# A minibinder against triosephosphate isomerase

## The starting design

The starting design is a 68-residue binder with three helices, and the model finds no reliable way to seat it on its target, the glycolytic enzyme triosephosphate isomerase from Bacteroidota. All structures and outcomes here come from computation, and none has been checked by experiment.

Target: MRKKVIAGNWKMNKTLEEGLSLASEVANMAKDEVPADVNLVMCIPYISLAAVSKVINDKVAIGAQNVYQKESGAFTGEISAPMLKSVGVKYVIIGHSERREYFGETNQQLADKVTISLANGLTPLFCCGETLAQREAGIHINFVNAQLTESLFHLSPEDFKKVVIAYEPIWAIGTGVTASDEQAQEMHAKIREHLASKYGAAVADEISILYGGSMKPDNAKGLLACKDIDGGLIGGASLKSRDFIDIAKSY

Starting binder: MEYTEEEKEVIKAEKKILKDMVREQAEKNPNADKEQAEKLIKYIEKVDMRKPGETKELLTLVIFLVYQ

Predicted complex (target, then binder):
């Protein structure tokens, strides 16, 4: 059975004190309410990682929202994978649509971020997805497949098995509009088919593929019941402990 | 976005190169998905080539469809 992953992406939200409060509340609720086989992750601002790592428990992991593709050096302002590892980070979001759009991250840069993250024992949460214009043009499946090919297919099968993929229909991120269960399942199945074309069906069947659209408590059960949806990359709902935990309980 | 006439001519030439690459490969490769090639050509005509990241992602897609 594929790993069940519910990852919260706080984005640019929560001061340190607010983040400690939310993280403590999530950790306490997760201990009592979230099944043992659900991997619960909070991906939070850099400034909060070290402090939050000290107040959570074994039920919840922390993740970063980015990482730089070089191990060290004259990259003022950037945060390296060894730095993240040193404060207990287990996961890292790579290639989120907001970074692709606002900061021009390329598929090759993202390949390098995946490589350096794996080399430092971090689990990549690799984001892919199409715009509405691409979907309306009917090129969306090939576009997403090209993202996956360029950024992930340099990996050995052993390393590839360590990656978690997040499919983000960009038109459904942060808008309250989400893909139907059928739309999401179709794309998740197409992504898995593409993985199988490179790595074979057995390896492809091991890869967790998360839905990164607008997952909320009232739609999570339907989405998580889909054959090829293994979890969620949660935005706004991750900022409220009750909503985030209710999503994690919706398998 | 509003572009100068010189910029518009460069963008038009870049789009022509990409579209010609797609057309040529669709004709040469008996396994090419000609329907996807037509859709990609129509998308290239409409896209804002100067939106951050767009050119690089388009090149990746063209190479993916044309040379693989």
């Amino acid at each position: 059975m594929r790993k069940k992953v519910i990852a919260g992406n706080w984005k640019m939200n929560k001061t340190l004190e607010e983040g400690l409060s939310l993280a403590s509340e999530v950790a306490n609720m997760a201990k009592d309410e979230v099944p043992a086989d659900v991997n619960l992750v909070m991906c939070i601002p850099y400034i909060s990682l070290a402090a939050v790592s000290k107040v959570i428990n074994d039920k919840v992991a922390i993740g970063a929202q980015n990482v730089y593709q070089k191990e060290s050096g004259a990259f003022t302002g950037e945060i390296s994978a060894p730095m993240l590892k040193s404060v207990g980070v287990k996961y890292v979001i790579i290639g989120h649509s907001e970074r692709r759009e606002y900061f021009g991250e390329t598929n090759q840069q993202l390949a390098d971020k995946v490589t350096i993250s794996l080399a430092n024992g971090l689990t990549p949460l690799f984001c892919c997805g199409e715009t509405l214009a691409q979907r309306e043009a009917g090129i969306h499946i090939n576009f997403v497949n090209a993202q996956l090919t360029e950024s992930l297919f340099h990996l050995s099968p052993e390393d590839f098995k360590k990656v978690v993929i997040a499919y983000e229909p960009i038109w459904a991120i942060g808008t309250g509009v989400t893909a139907s269960d059928e739309q999401a399942q179709e794309m998740h199945a197409k992504i898995r088919e593409h993985l199988a074309s490179k790595y074979g069906a057995a390896v492809a069947d091991e890869i967790s593929i998360l839905y990164g659209g607008s997952m909320k408590p009232d739609n999570a059960k339907g989405l998580l019941a889909c054959k090829d949806i293994d979890g969620g990359l949660i935005g706004g709902a991750s900022l409220k402990s009750r909503d985030f935990i209710d999503i994690a309980k919706s398998y | 976005m509003e572009y100068t006439e010189e910029e518009k001519e460069v963008i038009k030439a870049e789009k022509k190169i990409l579209k010609d690459m797609v057309r040529e490969q669709a004709e040469k490769n008996p396994n090419a998905d000609k329907e996807q090639a037509e859709k990609l050509i129509k998308y290239i005509e409409k896209v804002d080539m100067r939106k951050p990241g767009e050119t690089k992602e388009l090149l990746t897609l063209v190479i993916f469809l044309v040379y693989q």

Every swap is in the binder, and residues numbered 100 or above belong to the target. Each candidate is built from, and compared with, the current lead, which is initially the starting design.

## Helices 2 and 3

Lys39Arg + Glu57Thr + Gln68Lys is disfavored by the calculation. The swaps keep a positive charge on helix 2, remove a negative one from helix 3 and add a lysine at the C-terminus. The binder still has no settled position, so contacts cannot explain the result.

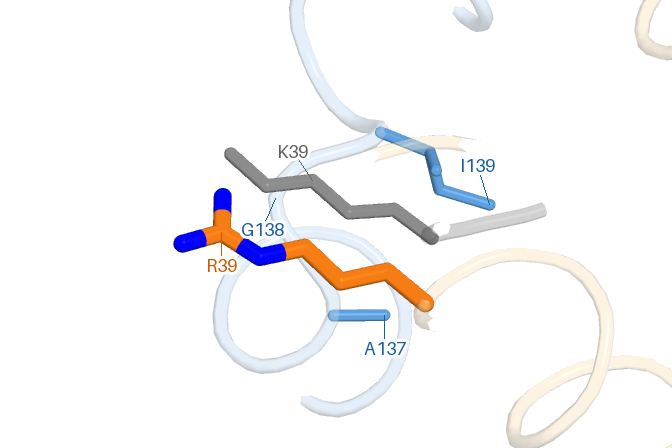
Lys39Arg near target Ala137, Gly138 and Ile139, with the old side chain gray, the new one orange and target residues blue. The close-ups each come from a single predicted structure, whose polar contacts are dashed; the text goes by what most predictions agree on, which may be fewer bonds.

With Gln36Met + Glu57Met + Phe64Tyr, predicted binding is weaker. Methionines replace polar side chains on helices 2 and 3, and the ring at 64 gains a hydroxyl, but no dependable binding geometry emerges.

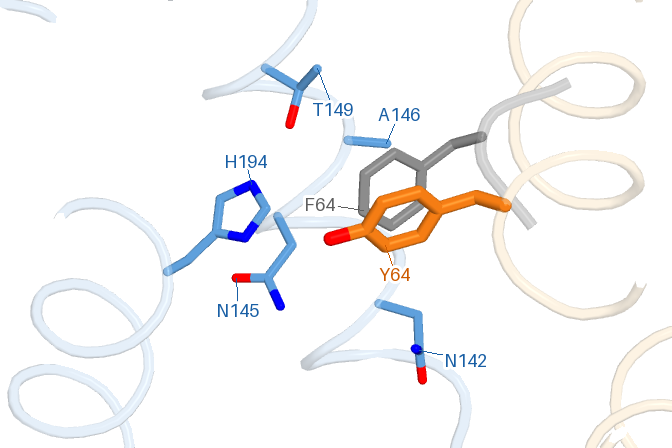
Phe64Tyr beside target Asn142, Asn145, Ala146, Thr149 and His194.

Lys39Arg + Tyr43Pro + Leu61Phe is computed to be unfavorable. Proline lacks a backbone NH and may disturb helix 2, while phenylalanine adds bulk to helix 3. With the placement uncertain, neither can be blamed.

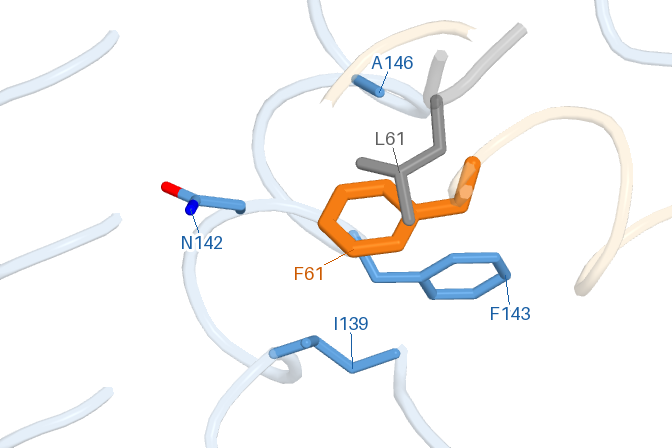
Leu61Phe with target Ile139, Asn142, Phe143 and Ala146.

For Leu40Ala + Lys51Arg + Lys56Arg + Phe64Leu, the predicted effect is negative. Hydrophobic side chains shrink on helices 2 and 3, and the arginines preserve charge. The binder remains unplaced.

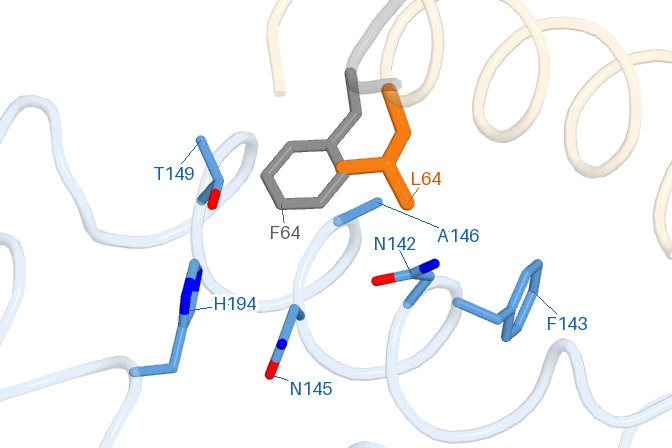
Phe64Leu among target Asn142, Phe143, Asn145, Ala146, Thr149 and His194.

## The connecting loop and the helices

Met21Leu + Ala26Leu + Lys51Gln leaves predicted binding about the same. Leucines on helix 1 and a lost charge in the loop between helices 2 and 3 do not settle the binder's orientation, and the swaps are not kept.

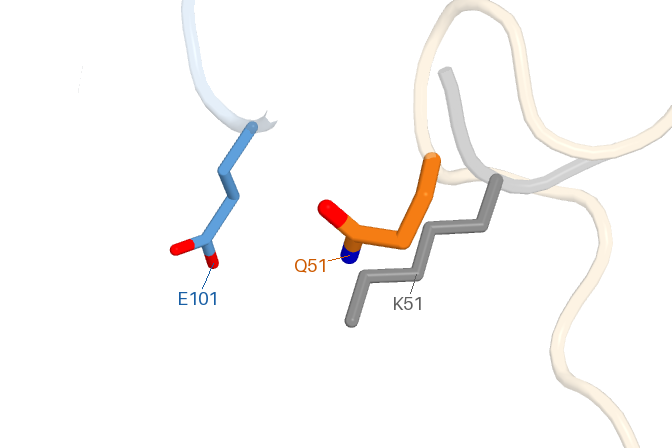
Lys51Gln near target Glu101.

The calculation disfavors Tyr43Lys + Pro52Leu + Phe64Leu + Leu65Ile. This candidate removes aromatic rings from helices 2 and 3, frees the loop from proline's constraint and moves a side-chain branch at 65. It yields no trustworthy contacts to interpret.

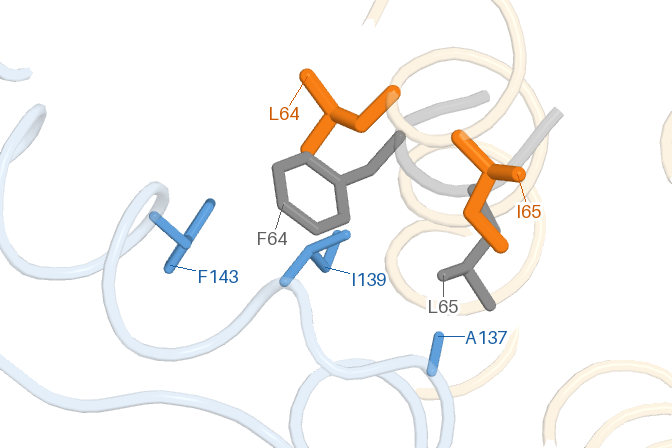
Phe64Leu + Leu65Ile, with the binders superimposed, near target Ala137, Ile139 and Phe143.

Lys39Ala + Lys56Glu + Leu61Tyr + Phe64Ile has a negative predicted effect. The binder becomes more acidic, and helix 3 gains a ring at 61 while losing one at 64. How it meets the target is still unresolved.

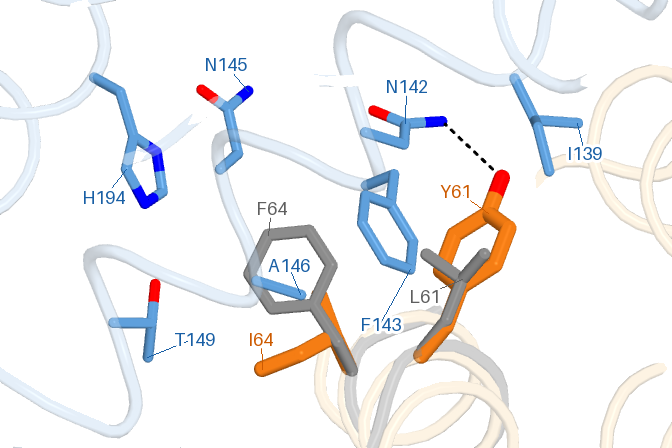
Phe64Ile + Leu61Tyr facing target Ile139, Asn142, Phe143, Ala146 and His194.

After Tyr43Thr + Thr60Tyr + Phe64Tyr, predicted binding is weaker. Aromatic bulk moves from helix 2 to helix 3 without producing a credible complex, so the current lead remains the starting design.

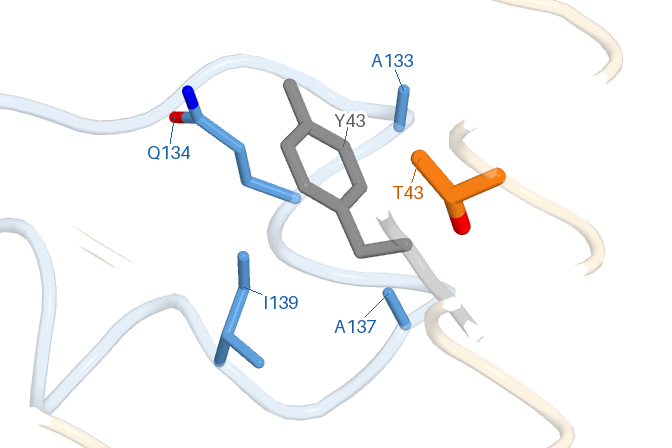
Tyr43Thr beside target Ala133, Gln134, Ala137 and Ile139.

## Helix 3 and its neighbors

Leu61Val + Phe64Leu + Gln68Lys is strongly favored by the calculation and becomes the current lead. The binder now has a defined position. On helix 3, Val61 rests against target Asn142 and Phe143, and Leu64 against target Asn145 and His194. Lys68 makes no lasting contact.

Smaller hydrophobic side chains may let helix 3 lie closer to the target helix. Leu64 and Lys68 each appeared in disfavored candidates, which points toward Val61 or the combination, although no candidate isolates the valine.

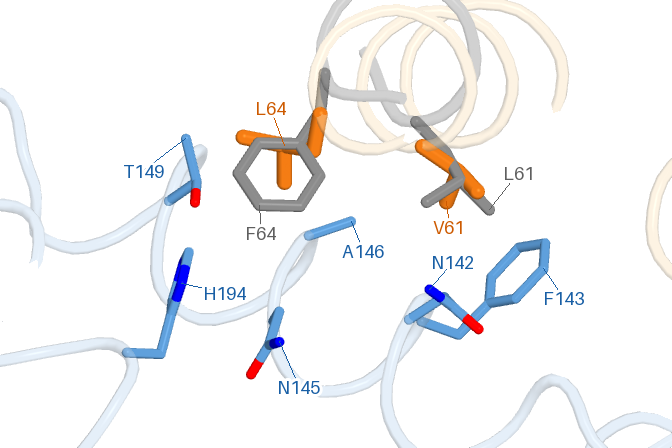
Phe64Leu + Leu61Val, with the binders superimposed, against target Asn142, Phe143, Asn145 and His194.

With Glu27Lys + Lys51Gln + Leu65Ile, the modelled interface improves, and these swaps are carried forward. Leu65 only grazed target Asn142, whereas Ile65 packs against it, perhaps because isoleucine branches nearer the backbone. Gln51 brushes target Glu101 and Gly104, where lysine had no steady partner. Position 27, on helix 1, has no persistent contact before or after.

Elsewhere, binder Gln36, Leu58 and Leu64 gain packing against target Ile139, Phe143 and Ala146, respectively, while a backbone hydrogen bond between binder Glu57 and target Glu150 is lost. The benefit may come from this broader resettling.

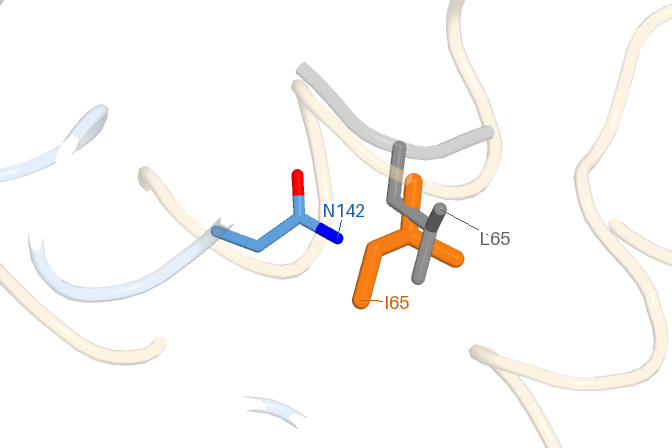
Leu65Ile next to target Asn142.

Glu35Lys + Lys39Arg + Glu54Leu + Glu57Thr is computed to be favorable and gives the new current lead. Glu54 had no stable partner, but Leu54 lies against target Phe143, a natural match of hydrocarbon and aromatic ring. Thr57 keeps glutamate's packing on Phe143 and its hydrogen bond to target Asn107, and adds one to target Glu150. A hydroxyl can donate to that carboxylate, which glutamate would tend to repel.

On helix 2, Arg39 contacts target Gly138 as lysine did, and position 35 still lacks a steady partner. Binder Leu40 takes over from Gln36 in packing on target Ile139, Pro52 reaches target Gly104, and Tyr43 leaves Phe143. Arg39 and Thr57 were also in the disfavored first candidate, so any value they have probably depends on their surroundings.

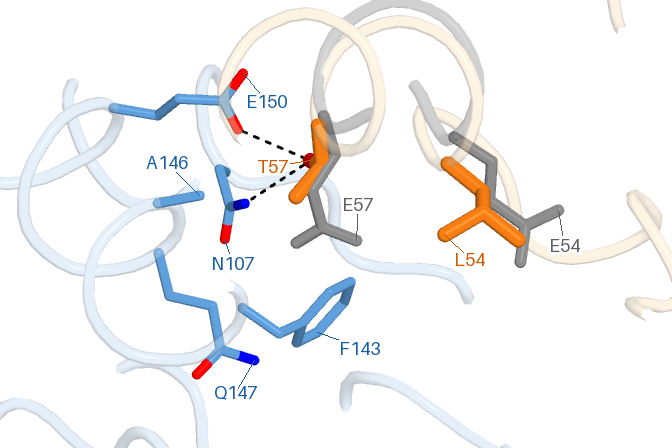
Glu57Thr + Glu54Leu near target Asn107, Phe143 and Glu150.

Gln36Glu + Val61Thr + Leu64Phe makes predicted binding much weaker. Glu36 keeps a hydrogen bond to target Asn142 and packs on Ile139, but loses glutamine's bond to the backbone of target Gly138, plausibly because a carboxylate cannot donate one. Thr61, valine's polar counterpart, retains Asn142 but loses Phe143.

Phe64 adds target Asn142 and Thr149 to leucine's partners, yet binder Thr60 loses Thr149, and Arg39 shifts from target Gly138 to Ala137. The larger ring may displace its neighbors, though the other swaps could equally be responsible. A side chain that touches more of the target does not guarantee a better design.

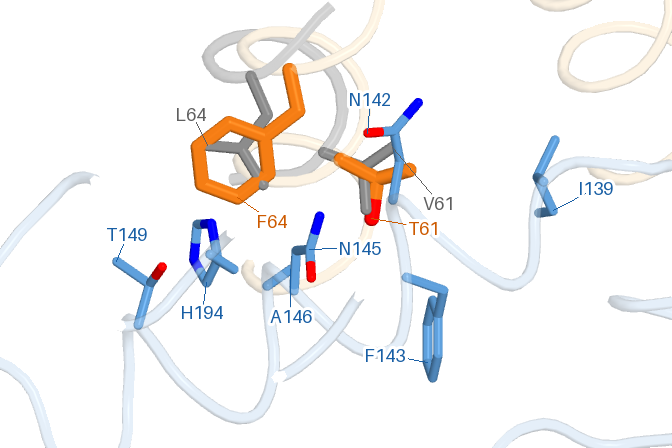
Leu64Phe + Val61Thr with target Asn142, Phe143, Asn145, Ala146, Thr149 and His194.

## The loop and the flanking helices

For Leu40Phe + Pro52Asn + Val61Gln, the predicted effect is strongly negative, and the binder loses its defined position. In the current lead, Leu40 meets target Ile139, Pro52 meets Gly104, and Val61 meets Asn142 and Phe143. Extra bulk, a looser loop or a polar amide against the target's ring could each spoil that fit.

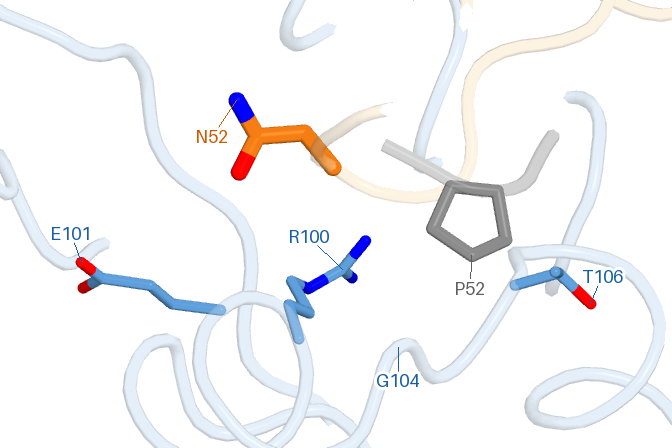
Pro52Asn, with the binders superimposed, near target Arg100, Glu101, Gly104 and Thr106.

The calculation strongly disfavors Gln51His + Leu54Pro + Leu58Val, which cannot be placed reliably. Gln51 only skimmed target Arg100, while Leu54 packed against target Phe143 and Leu58 touched it lightly. Shortening both leucines may uncover that ring, and proline may also alter the start of helix 3.

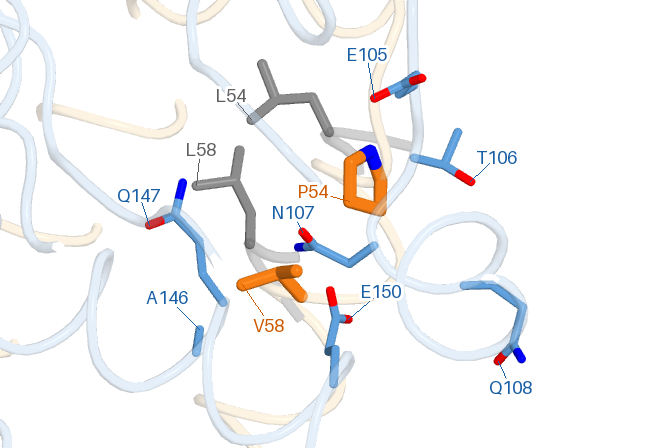
Leu54Pro + Leu58Val, with the binders superimposed, near target Thr106, Asn107, Gln147 and Glu150.

Arg39Phe + Gln51Arg + Pro52Thr + Ile65Arg is computed to be highly unfavorable, leaving the binder's orientation uncertain. Arg39, Pro52 and Ile65 had rested on target Gly138, Gly104 and Asn142, respectively. The swaps change shape or charge at each of these spots and may bring like charges together at target Arg100, but their effects cannot be separated.

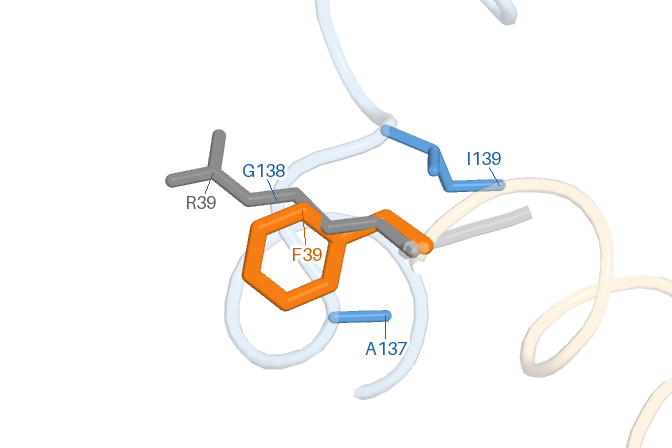
Arg39Phe, with the binders superimposed, beside target Ala137, Gly138 and Ile139.

With Leu40Val + Tyr43Met + Leu54Val + Thr60His, the modelled interface deteriorates sharply and no reliable complex remains. Tyr43 covered target Ala133, Gln134, Ala137 and Ile139 and hydrogen-bonded to Gln134, a combination methionine is poorly equipped to reproduce. Thr60 fitted against target Ala146, Thr149 and Glu150, bonding to the glutamate. Histidine may be too large there, and the valines may fall short of Ile139 and Phe143.

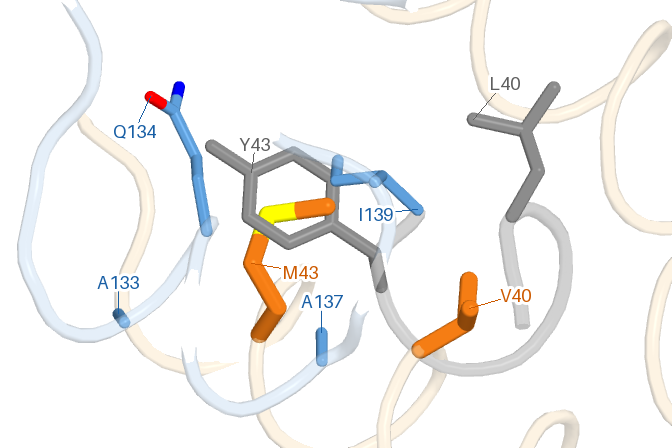
Tyr43Met + Leu40Val facing target Ala133, Gln134, Ala137 and Ile139.

## The interface as a whole

The best design combines Leu61Val + Phe64Leu + Gln68Lys, Glu27Lys + Lys51Gln + Leu65Ile, and Glu35Lys + Lys39Arg + Glu54Leu + Glu57Thr. Its predicted binding is far stronger than the starting design's, and its interface is modelled with confidence.

Best design: MEYTEEEKEVIKAEKKILKDMVREQAKKNPNADKKQAERLIKYIEKVDMRQPGLTKTLLTVVILIVYK

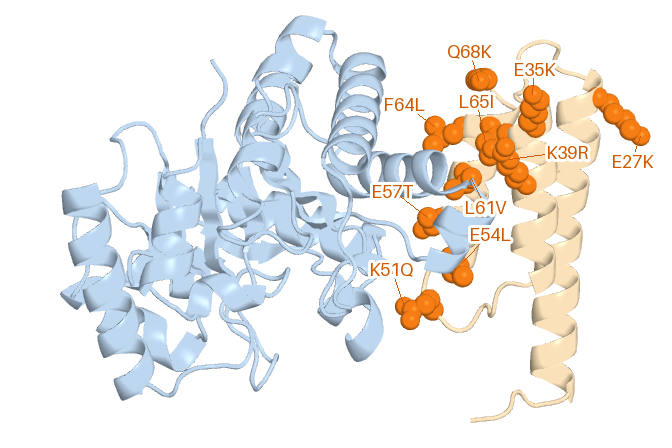
The whole complex, with the target pale blue, the binder pale orange and side chains that differ from the start as orange spheres.

The predictions favor modestly sized aliphatic side chains along binder helix 3: Leu54 and Val61 on target Phe143, Ile65 on Asn142, and Leu64 on Asn145, Ala146 and His194. Target Glu150 suits donors and positive charge, receiving hydrogen bonds from binder Thr57 and Thr60 and a salt bridge from Lys56. Thr57 also bonds to target Asn107.

On helix 2, the favored design offers the Gln36 amide to target Gly138 and Asn142, Arg39 to Gly138, Leu40 to Ile139, and the Tyr43 ring and hydroxyl to the patch around Gln134. In the loop, Pro52 rests on target Gly104.

Because the swaps came in groups, the cautions are inferences. The predictions argue against aromatic or polar residues at binder position 61, a ring at 64, acidic residues at 36 or 57, replacing Tyr43 or Pro52, and shortening the leucines that reach target Ile139 and Phe143.